# Nanobody changes against a putative glycosyl transferase

The target was a putative glycosyl transferase from Enterobacteriaceae.

Target sequence: MKILVYGINYSPELTGIGKYTGEMVEWMARQGHEVRVITAPPYYPEWQVGVNYSSWRYRREEGDATVWRCPLYVPKQPSTLKRLMHLGSFALSSFFPLMAQRRWKPDRIIGVVPTLFCTPGCAC

Starting nanobody, numbered sequentially: QVQLQESGGGLVQAGGSLRLSCAASGNTYSIIDYGWYRQAPGKEREFVAAIDLRGGTHYADSVKGRFTISRDNAKNTVYLQMNSLKPEDTAVYYCASDQNFYWGQGTQVTVSS

Structure prediction before any mutation:
């Protein structure tokens, strides 16, 4: 099965959503699925881009899955406004790699989002 | 709407211990992780420790082996046990949740030599 995973946090982040998404993708690849991931460089929980990564360049990586790392704003001291700019920058930069996956014709698309948007329509 | 309130800071001699607490209130259903960060005078705020919903932890190298983060989901509280404190651990310690969208007000920890 062709599976596209879209989410801002991914492996090699060691805690939170990025860790769990990494485990899920690894498991799906071991089940024989063809997996592609559109994500960002690792930055959480330090809020600093990992040593061997760039916040300003697109990167394609091969492994258990094919991974696209998109540039984004990574604030050192996130606030509400900076978090919105952070999320928005990823949404913009990931648009074209995401649309390019139409030619691959994935059977399933999995979107993984931060909990900030977990309650649409609620008073949160 | 999550509110975080830290407590447990204070003055302690080098080699001593403190336990910080961070109580979360409000809409806590979606909190997957918590983190502790600190800011020393004249320095940028830095990562100390994080814990996720499954209890997975990550520590900054400077505190690994001395600090332990834990959480009590029934009380919506996260803890930072700080042992073998050093003067360089002196800082304001902040609790954060939802990938640092919510922050506490901070608690001062001062380690005297």
């Amino acid at each position: 099965m062709k599976i596209l995973v879209y989410g801002i946090n991914y492996s090699p982040e060691l805690t939170g959503i990025g860790k769990y998404t990494g485990e899920m993708v690894e498991w799906m690849a071991r089940q024989g699925h063809e997996v592609r991931v559109i994500t960002a460089p690792p930055y959480y929980p330090e809020w600093q881009v990992g040593v061997n990564y760039s916040s300003w360049r697109y990167r394609r990586e091969e492994g258990d899955a094919t991974v696209w790392r998109c540039p984004l704003y990574v604030p050192k001291q996130p606030s509400t406004l900076k978090r919105l700019m952070h999320l928005g920058s990823f949404a913009l930069s990931s648009f074209f790699p995401l649309m390019a996956q139409r030619r691959w014709k994935p059977d399933r698309i999995i979107g993984v989002v931060p909990t900030l948007f977990c309650t649409p329509g609620c008073a949160c | 709407q999550v509110q975080l309130q830290e407590s447990g800071g204070g003055l302690v001699q080098a080699g001593g211990s403190l336990r910080l607490s961070c109580a979360a209130s409000g809409n806590t259903y979606s909190i997957i992780d918590y983190g502790w960060y600190r800011q020393a005078p004249g320095k940028e705020r830095e990562f100390v420790a994080a814990i996720d919903l499954r209890g997975g932890t990550h520590y900054a190298d400077s505190v690994k082996g001395r600090f332990t983060i834990s959480r009590d989901n029934a009380k919506n509280t996260v803890y930072l046990q700080m042992n073998s404190l050093k003067p360089e651990d002196t800082a304001v310690y902040y609790c954060a949740s939802d990938q640092n969208f919510y922050w506490g007000q901070g608690t001062q920890v001062t380690v005297s030599s």

All structures and effects came from comparing computed models, and none was measured.

## D to R at position 33, N to E at position 100

The binder with R33 and E100 was predicted to bind far less tightly than its parent, the starting design. In CDR1, D33 had hydrogen-bonded to target Y44, while N100 in CDR3 had rested against target W47 and P78. The variant could not be placed reliably, so the effects of reversing one charge and adding another remained unclear.

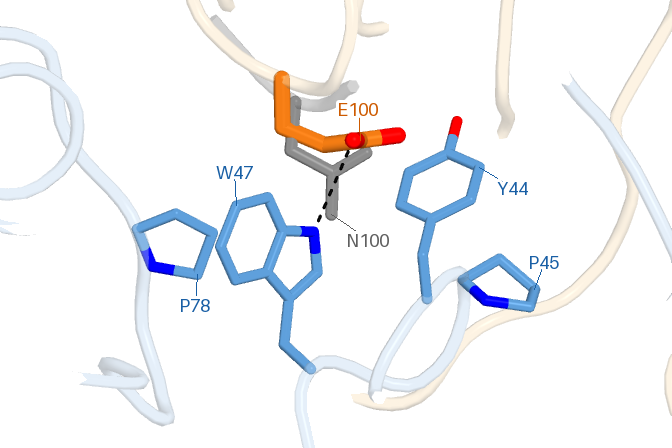
N to E at position 100 near target W47 and P78, with the old side chain gray, the new one orange and target residues blue. Here and below, any dashes link polar atoms that lie close in one sampled model; a bond that most other predictions lack is treated as absent in the text.

## S to G at position 30, D to T at position 33, D to N at position 52

The G30, T33 and N52 variant was expected to bind less tightly than the parent. T33 still touched target Y44 but hydrogen-bonded to the target's G16 backbone instead. N52 in CDR2 kept its own bond to that backbone and lost the one to target Y20, while G30 gave up contact with target C118. The two aspartates may have been better acceptors for the tyrosine hydroxyls than their neutral replacements.

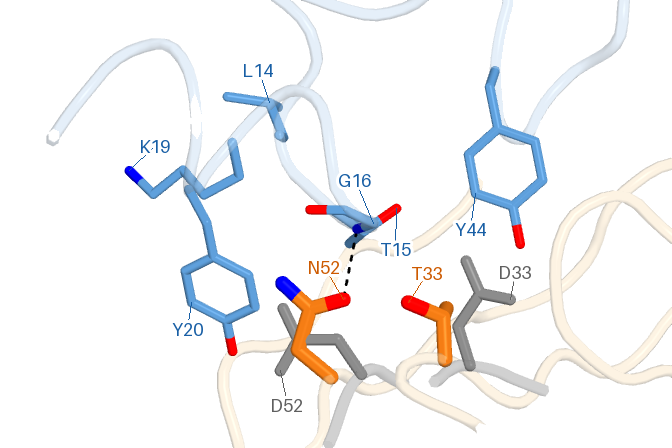
D to N at position 52 and D to T at position 33, with target G16, Y20 and Y44.

## Y to D at position 29, L to W at position 53, R to K at position 54

When D29, W53 and K54 were introduced, predicted binding strengthened, and this variant became the parent. L53 had made no consistent contact, whereas W53 lay against target G16, I17 and Y20. K54 still touched target Y20 but lacked the arginine's salt bridge to target E23, and position 29 stayed out of the interface. The broad indole ring plausibly supplied the gain by covering more surface, though this step did not isolate it.

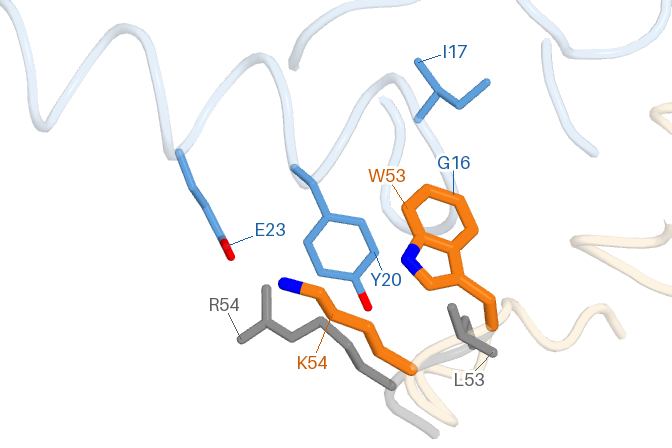
L to W at position 53 and R to K at position 54, with target G16, I17, Y20 and E23.

## S to F at position 30, H to Y at position 58, F to T at position 101

With F30, Y58 and T101, the modelled interface became neither stronger nor weaker, and the parent was kept. Y58 reproduced the histidine's contacts with target L14, T15 and P45 and its hydrogen bond to target E46, suggesting that either polar ring fitted. T101 traded packing against target R83 and L116 for a hydrogen bond to that arginine. F30 found no lasting partner.

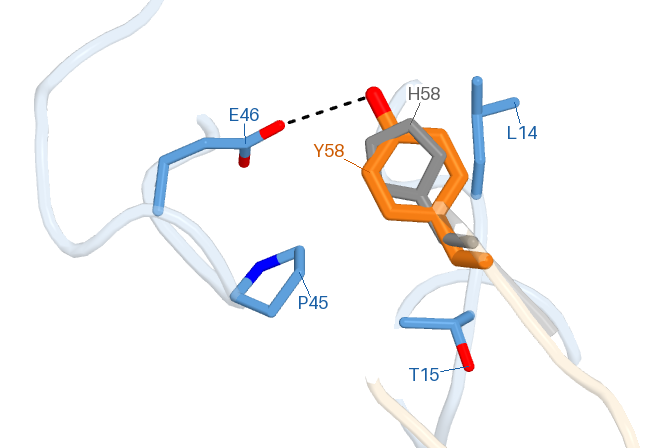
H to Y at position 58, with target L14, T15, P45 and E46.

## N to H at position 27, D to G at position 33, T to K at position 57

The binder carrying H27, G33 and K57 was computed to bind less tightly than the parent. Glycine removed the hydrogen bond to target Y44, and binder F101 lost contact with target L116. Position 27 remained outside the interface and position 57 only grazed target L14 and T15, making the loss of D33 the likeliest cause.

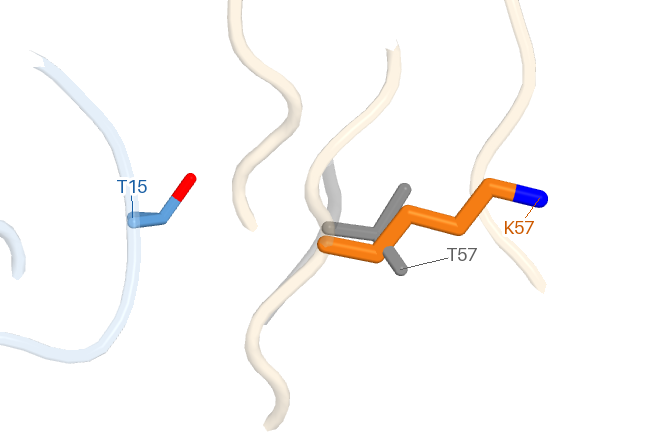
T to K at position 57, beside target T15.

## D to W at position 33, G to L at position 56, T to K at position 57

The W33, L56 and K57 variant was expected to bind much more weakly than the parent, and its position on the target was uncertain. Tryptophan replaced the small acidic partner of target Y44, and leucine added bulk where G56 had skimmed target T15 and Y20. Crowding was possible at either site.

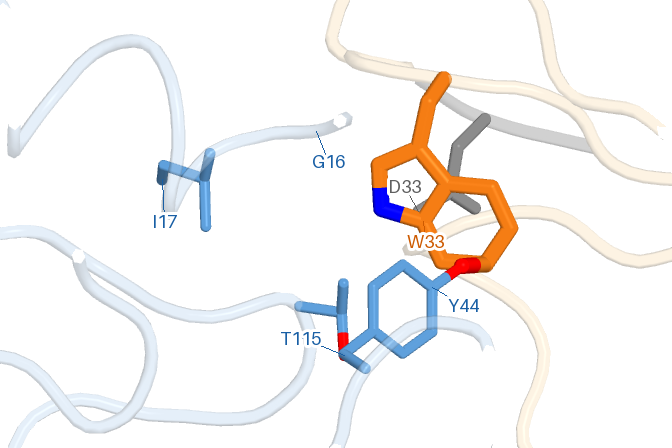
D to W at position 33, with target G16, I17, Y44 and T115.

## D to P at position 29, D to L at position 52

When P29 and L52 were introduced, predicted binding weakened sharply, and no dependable complex emerged. D29 had no regular partner, but D52 had hydrogen-bonded to target Y20 and the target's G16 backbone. A leucine side chain could make neither bond, which offered one explanation, although proline might also have distorted CDR1.

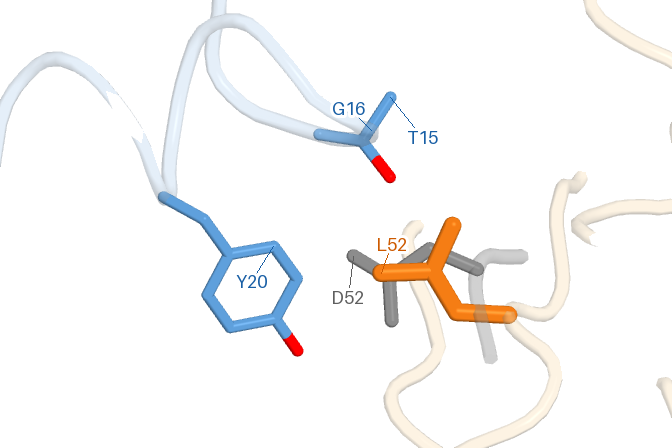
D to L at position 52, with target T15, G16 and Y20.

## D to I at position 33, D to I at position 98, Q to P at position 99

With I33, I98 and P99, the modelled interface became far weaker than the parent's. The binder sat differently, with I33 against target Y20, both isoleucines against target F117, and P99 against target I110. The hydrogen bonds from D33 to target Y44 and from Q99 to target N9 and R83 were gone, and the hydrophobic contacts apparently did not compensate.

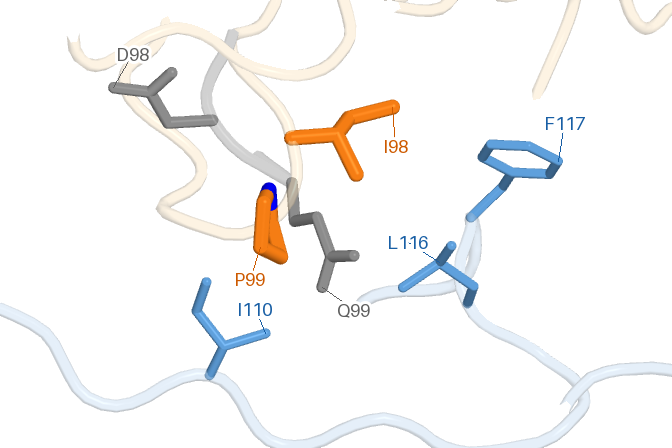
Q to P at position 99 and D to I at position 98 near target I110 and F117, with the old binder laid onto the new pose.

## D to R at position 33, G to N at position 56, Y to N at position 102

The binder with R33, N56 and N102 was predicted to bind far less tightly than the parent and had no trustworthy placement. G56 had scarcely met the target, and Y102 had made no consistent contact. Suspicion therefore fell on the long, positive arginine replacing the aspartate bonded to target Y44.

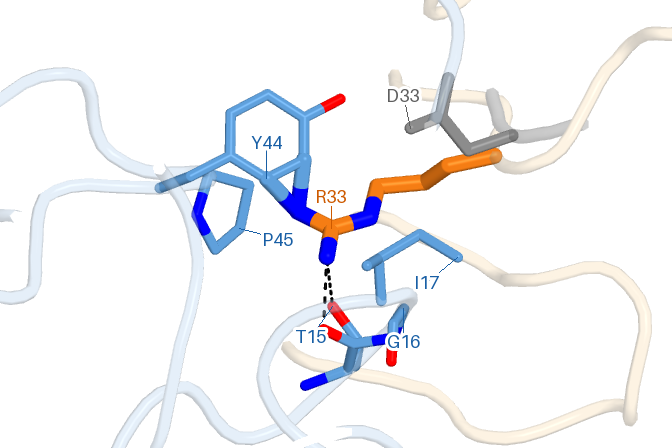
D to R at position 33, with target G16, Y44 and P45.

## D to V at position 33, G to W at position 56, Q to T at position 99

The V33, W56 and T99 variant was expected to bind much less tightly than the parent. W56 reached target L14 and K19, but V33 lost the bond to target Y44 and T99 the bond to target N9. The binder shifted, separating its A50 from target P45 and its D52 from target G16. The new contacts seemed to cost more useful ones.

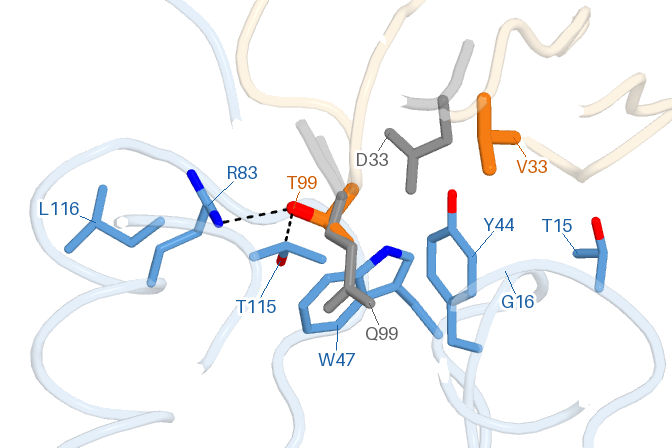
Q to T at position 99 and D to V at position 33, with target G16, Y44 and R83.

## W to L at position 53, Q to I at position 99

When L53 was restored alongside I99, predicted binding fell far below the parent's. Leucine only brushed target Y20, giving up the tryptophan's broad contact, and neighbouring D52 lost its hold on target G16. I99 kept the backbone bond to target R83 but lost the glutamine's contacts with target N9 and Y44. Either change could have contributed.

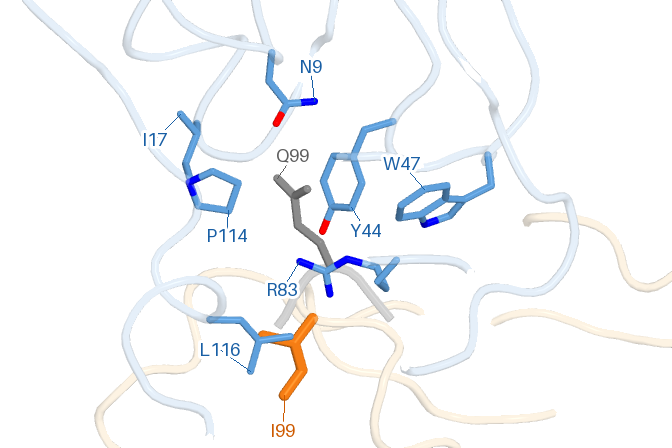
Q to I at position 99, with target N9, Y44 and R83.

## D to M at position 33, N to R at position 100, Y to S at position 102

With M33, R100 and S102, the computed interface became far weaker than the parent's. Methionine removed the carboxylate that had bonded to target Y44, and arginine put a long, charged chain where N100 had met target W47 and P78. No reliable arrangement was found that could show which mattered more.

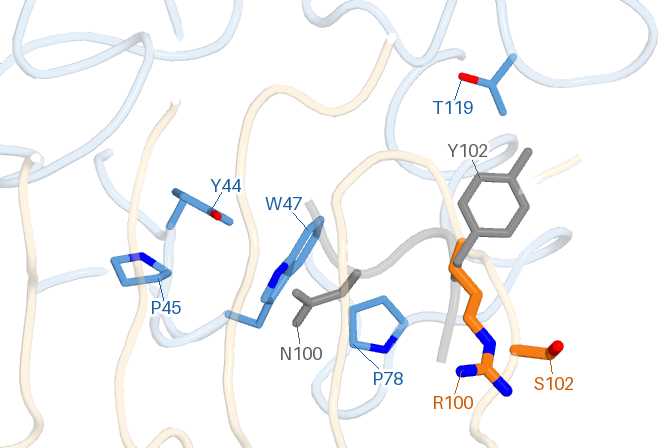
N to R at position 100 and Y to S at position 102, laid onto the earlier design's pose, with target W47, P78 and T119.

## S to G at position 30, N to P at position 100

The binder with G30 and P100 was predicted to bind more tightly and became the new parent. G30 had no regular contact, but CDR3 changed partners. P100 lay against target L116, leaving target W47 and P78 to binder F101, while Q99 hydrogen-bonded to target T115 in place of target N9. Proline may have helped by restricting the loop and offering a nonpolar ring to the leucine, though a contribution from glycine could not be excluded.

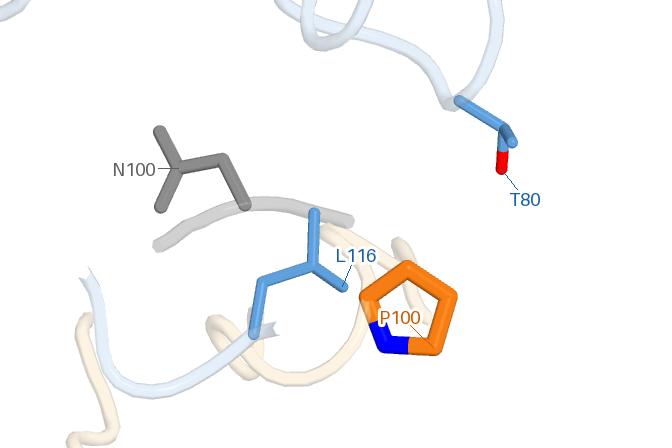
N to P at position 100 near target T80 and L116, with the old binder laid onto the new pose.

## D to N at position 52, G to Q at position 56, Q to T at position 99

The N52, Q56 and T99 variant was expected to bind far more weakly than the parent and could not be positioned with confidence. All three replaced residues had made hydrogen bonds: D52 to target T15, G16 and Y20, the G56 backbone to target T15, and Q99 to target T115. Disturbing CDR2 and CDR3 together may have loosened two anchors at once.

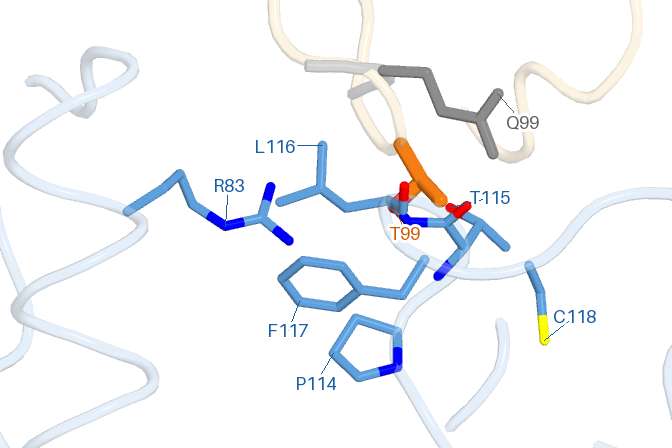
Q to T at position 99, laid onto the earlier design's pose, with target R83, T115 and L116.

## D to N at position 98, Y to R at position 102

When N98 and R102 were introduced, predicted binding stayed about the same, and the parent was retained. Where D98 had made only glancing contacts, N98 hydrogen-bonded to target Y44 and, through its backbone, to target R83. R102 merely grazed target T80. Binder Q99 lost its bond to target T115, perhaps offsetting the gains.

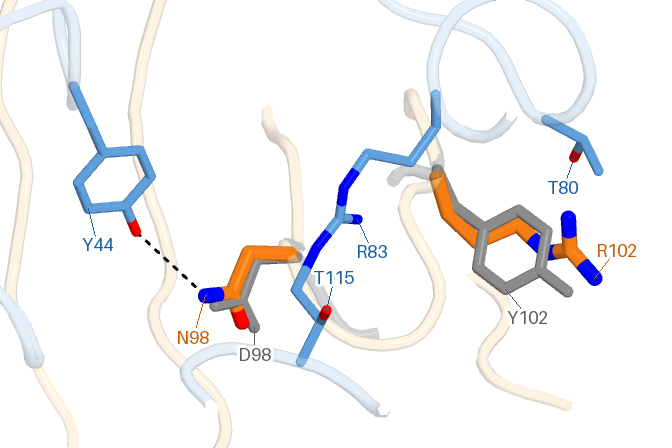
D to N at position 98 and Y to R at position 102, with target Y44, T80, R83 and T115.

## A to Y at position 50, D to Y at position 52, Q to W at position 99

With Y50, Y52 and W99, the modelled interface became much weaker than the parent's, with no credible placement. A50 had fitted against target P45, D52 had bonded to target T15, G16 and Y20, and Q99 to target T115. Three large aromatic side chains probably overfilled these sites and disrupted their polar contacts.

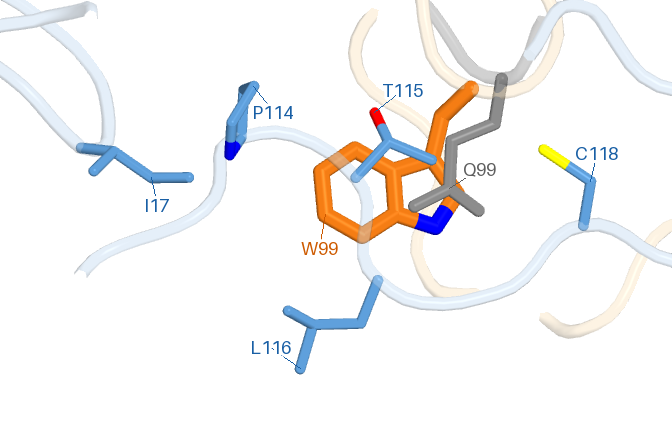
Q to W at position 99, with target I17, T115 and L116.

## P to E at position 100, F to Q at position 101, Y to W at position 102

The binder with E100, Q101 and W102 was predicted to bind less tightly than the parent. E100 left target L116 for target W47 and P78, hydrogen-bonding to the tryptophan. Q101 moved from that pair to target R83, and W102 found no partner. Binder Q99 switched from target T115 back to target N9. The polar replacements apparently undid the nonpolar fit of P100 and F101.

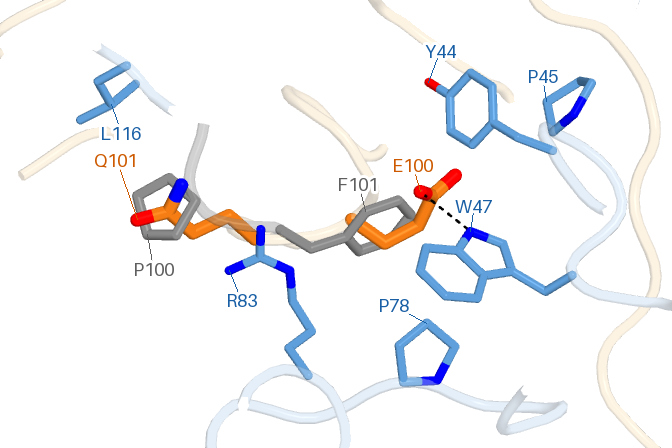
P to E at position 100 and F to Q at position 101 near target W47, P78, R83 and L116, with the old binder laid onto the new pose.

## The combined changes at positions 29, 30, 53, 54 and 100

The best design carried D29, G30, W53, K54 and P100. It was predicted to bind far better than the starting nanobody, with moderate confidence in its modelled interface.

Final sequence: QVQLQESGGGLVQAGGSLRLSCAASGNTDGIIDYGWYRQAPGKEREFVAAIDWKGGTHYADSVKGRFTISRDNAKNTVYLQMNSLKPEDTAVYYCASDQPFYWGQGTQVTVSS

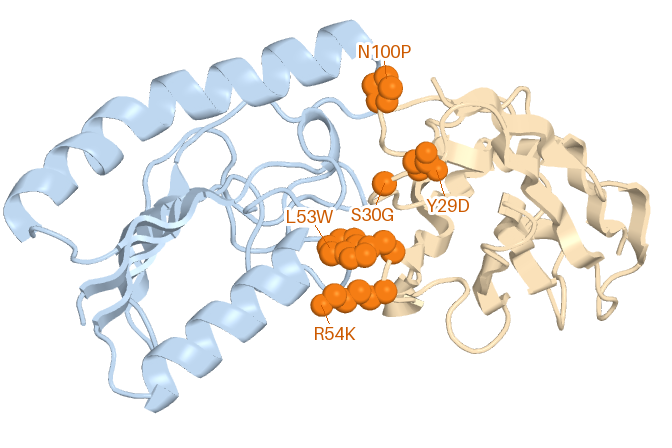
The whole final complex, with the target pale blue, the binder pale orange and side chains that differ from the start as orange spheres.

The predictions favored short acidic side chains at two binder positions: D33 for target Y44, and D52 for target T15, G16 and Y20. Beside these they favored a broad aromatic W53 over target G16, I17 and Y20, and accepted histidine or tyrosine at position 58. In CDR3, the preferred combination was a hydrogen-bonding Q99 at target T115, a nonpolar P100 at target L116 and an aromatic F101 over target W47 and P78. Binder framework residues Y37, F47 and W103 also met the target but were never varied.

The predictions disfavored every variant that replaced D33, D52 or Q99, added a side chain at position 56, or put a charge at position 100. Because changes always came in groups, these preferences for individual positions remained inferences.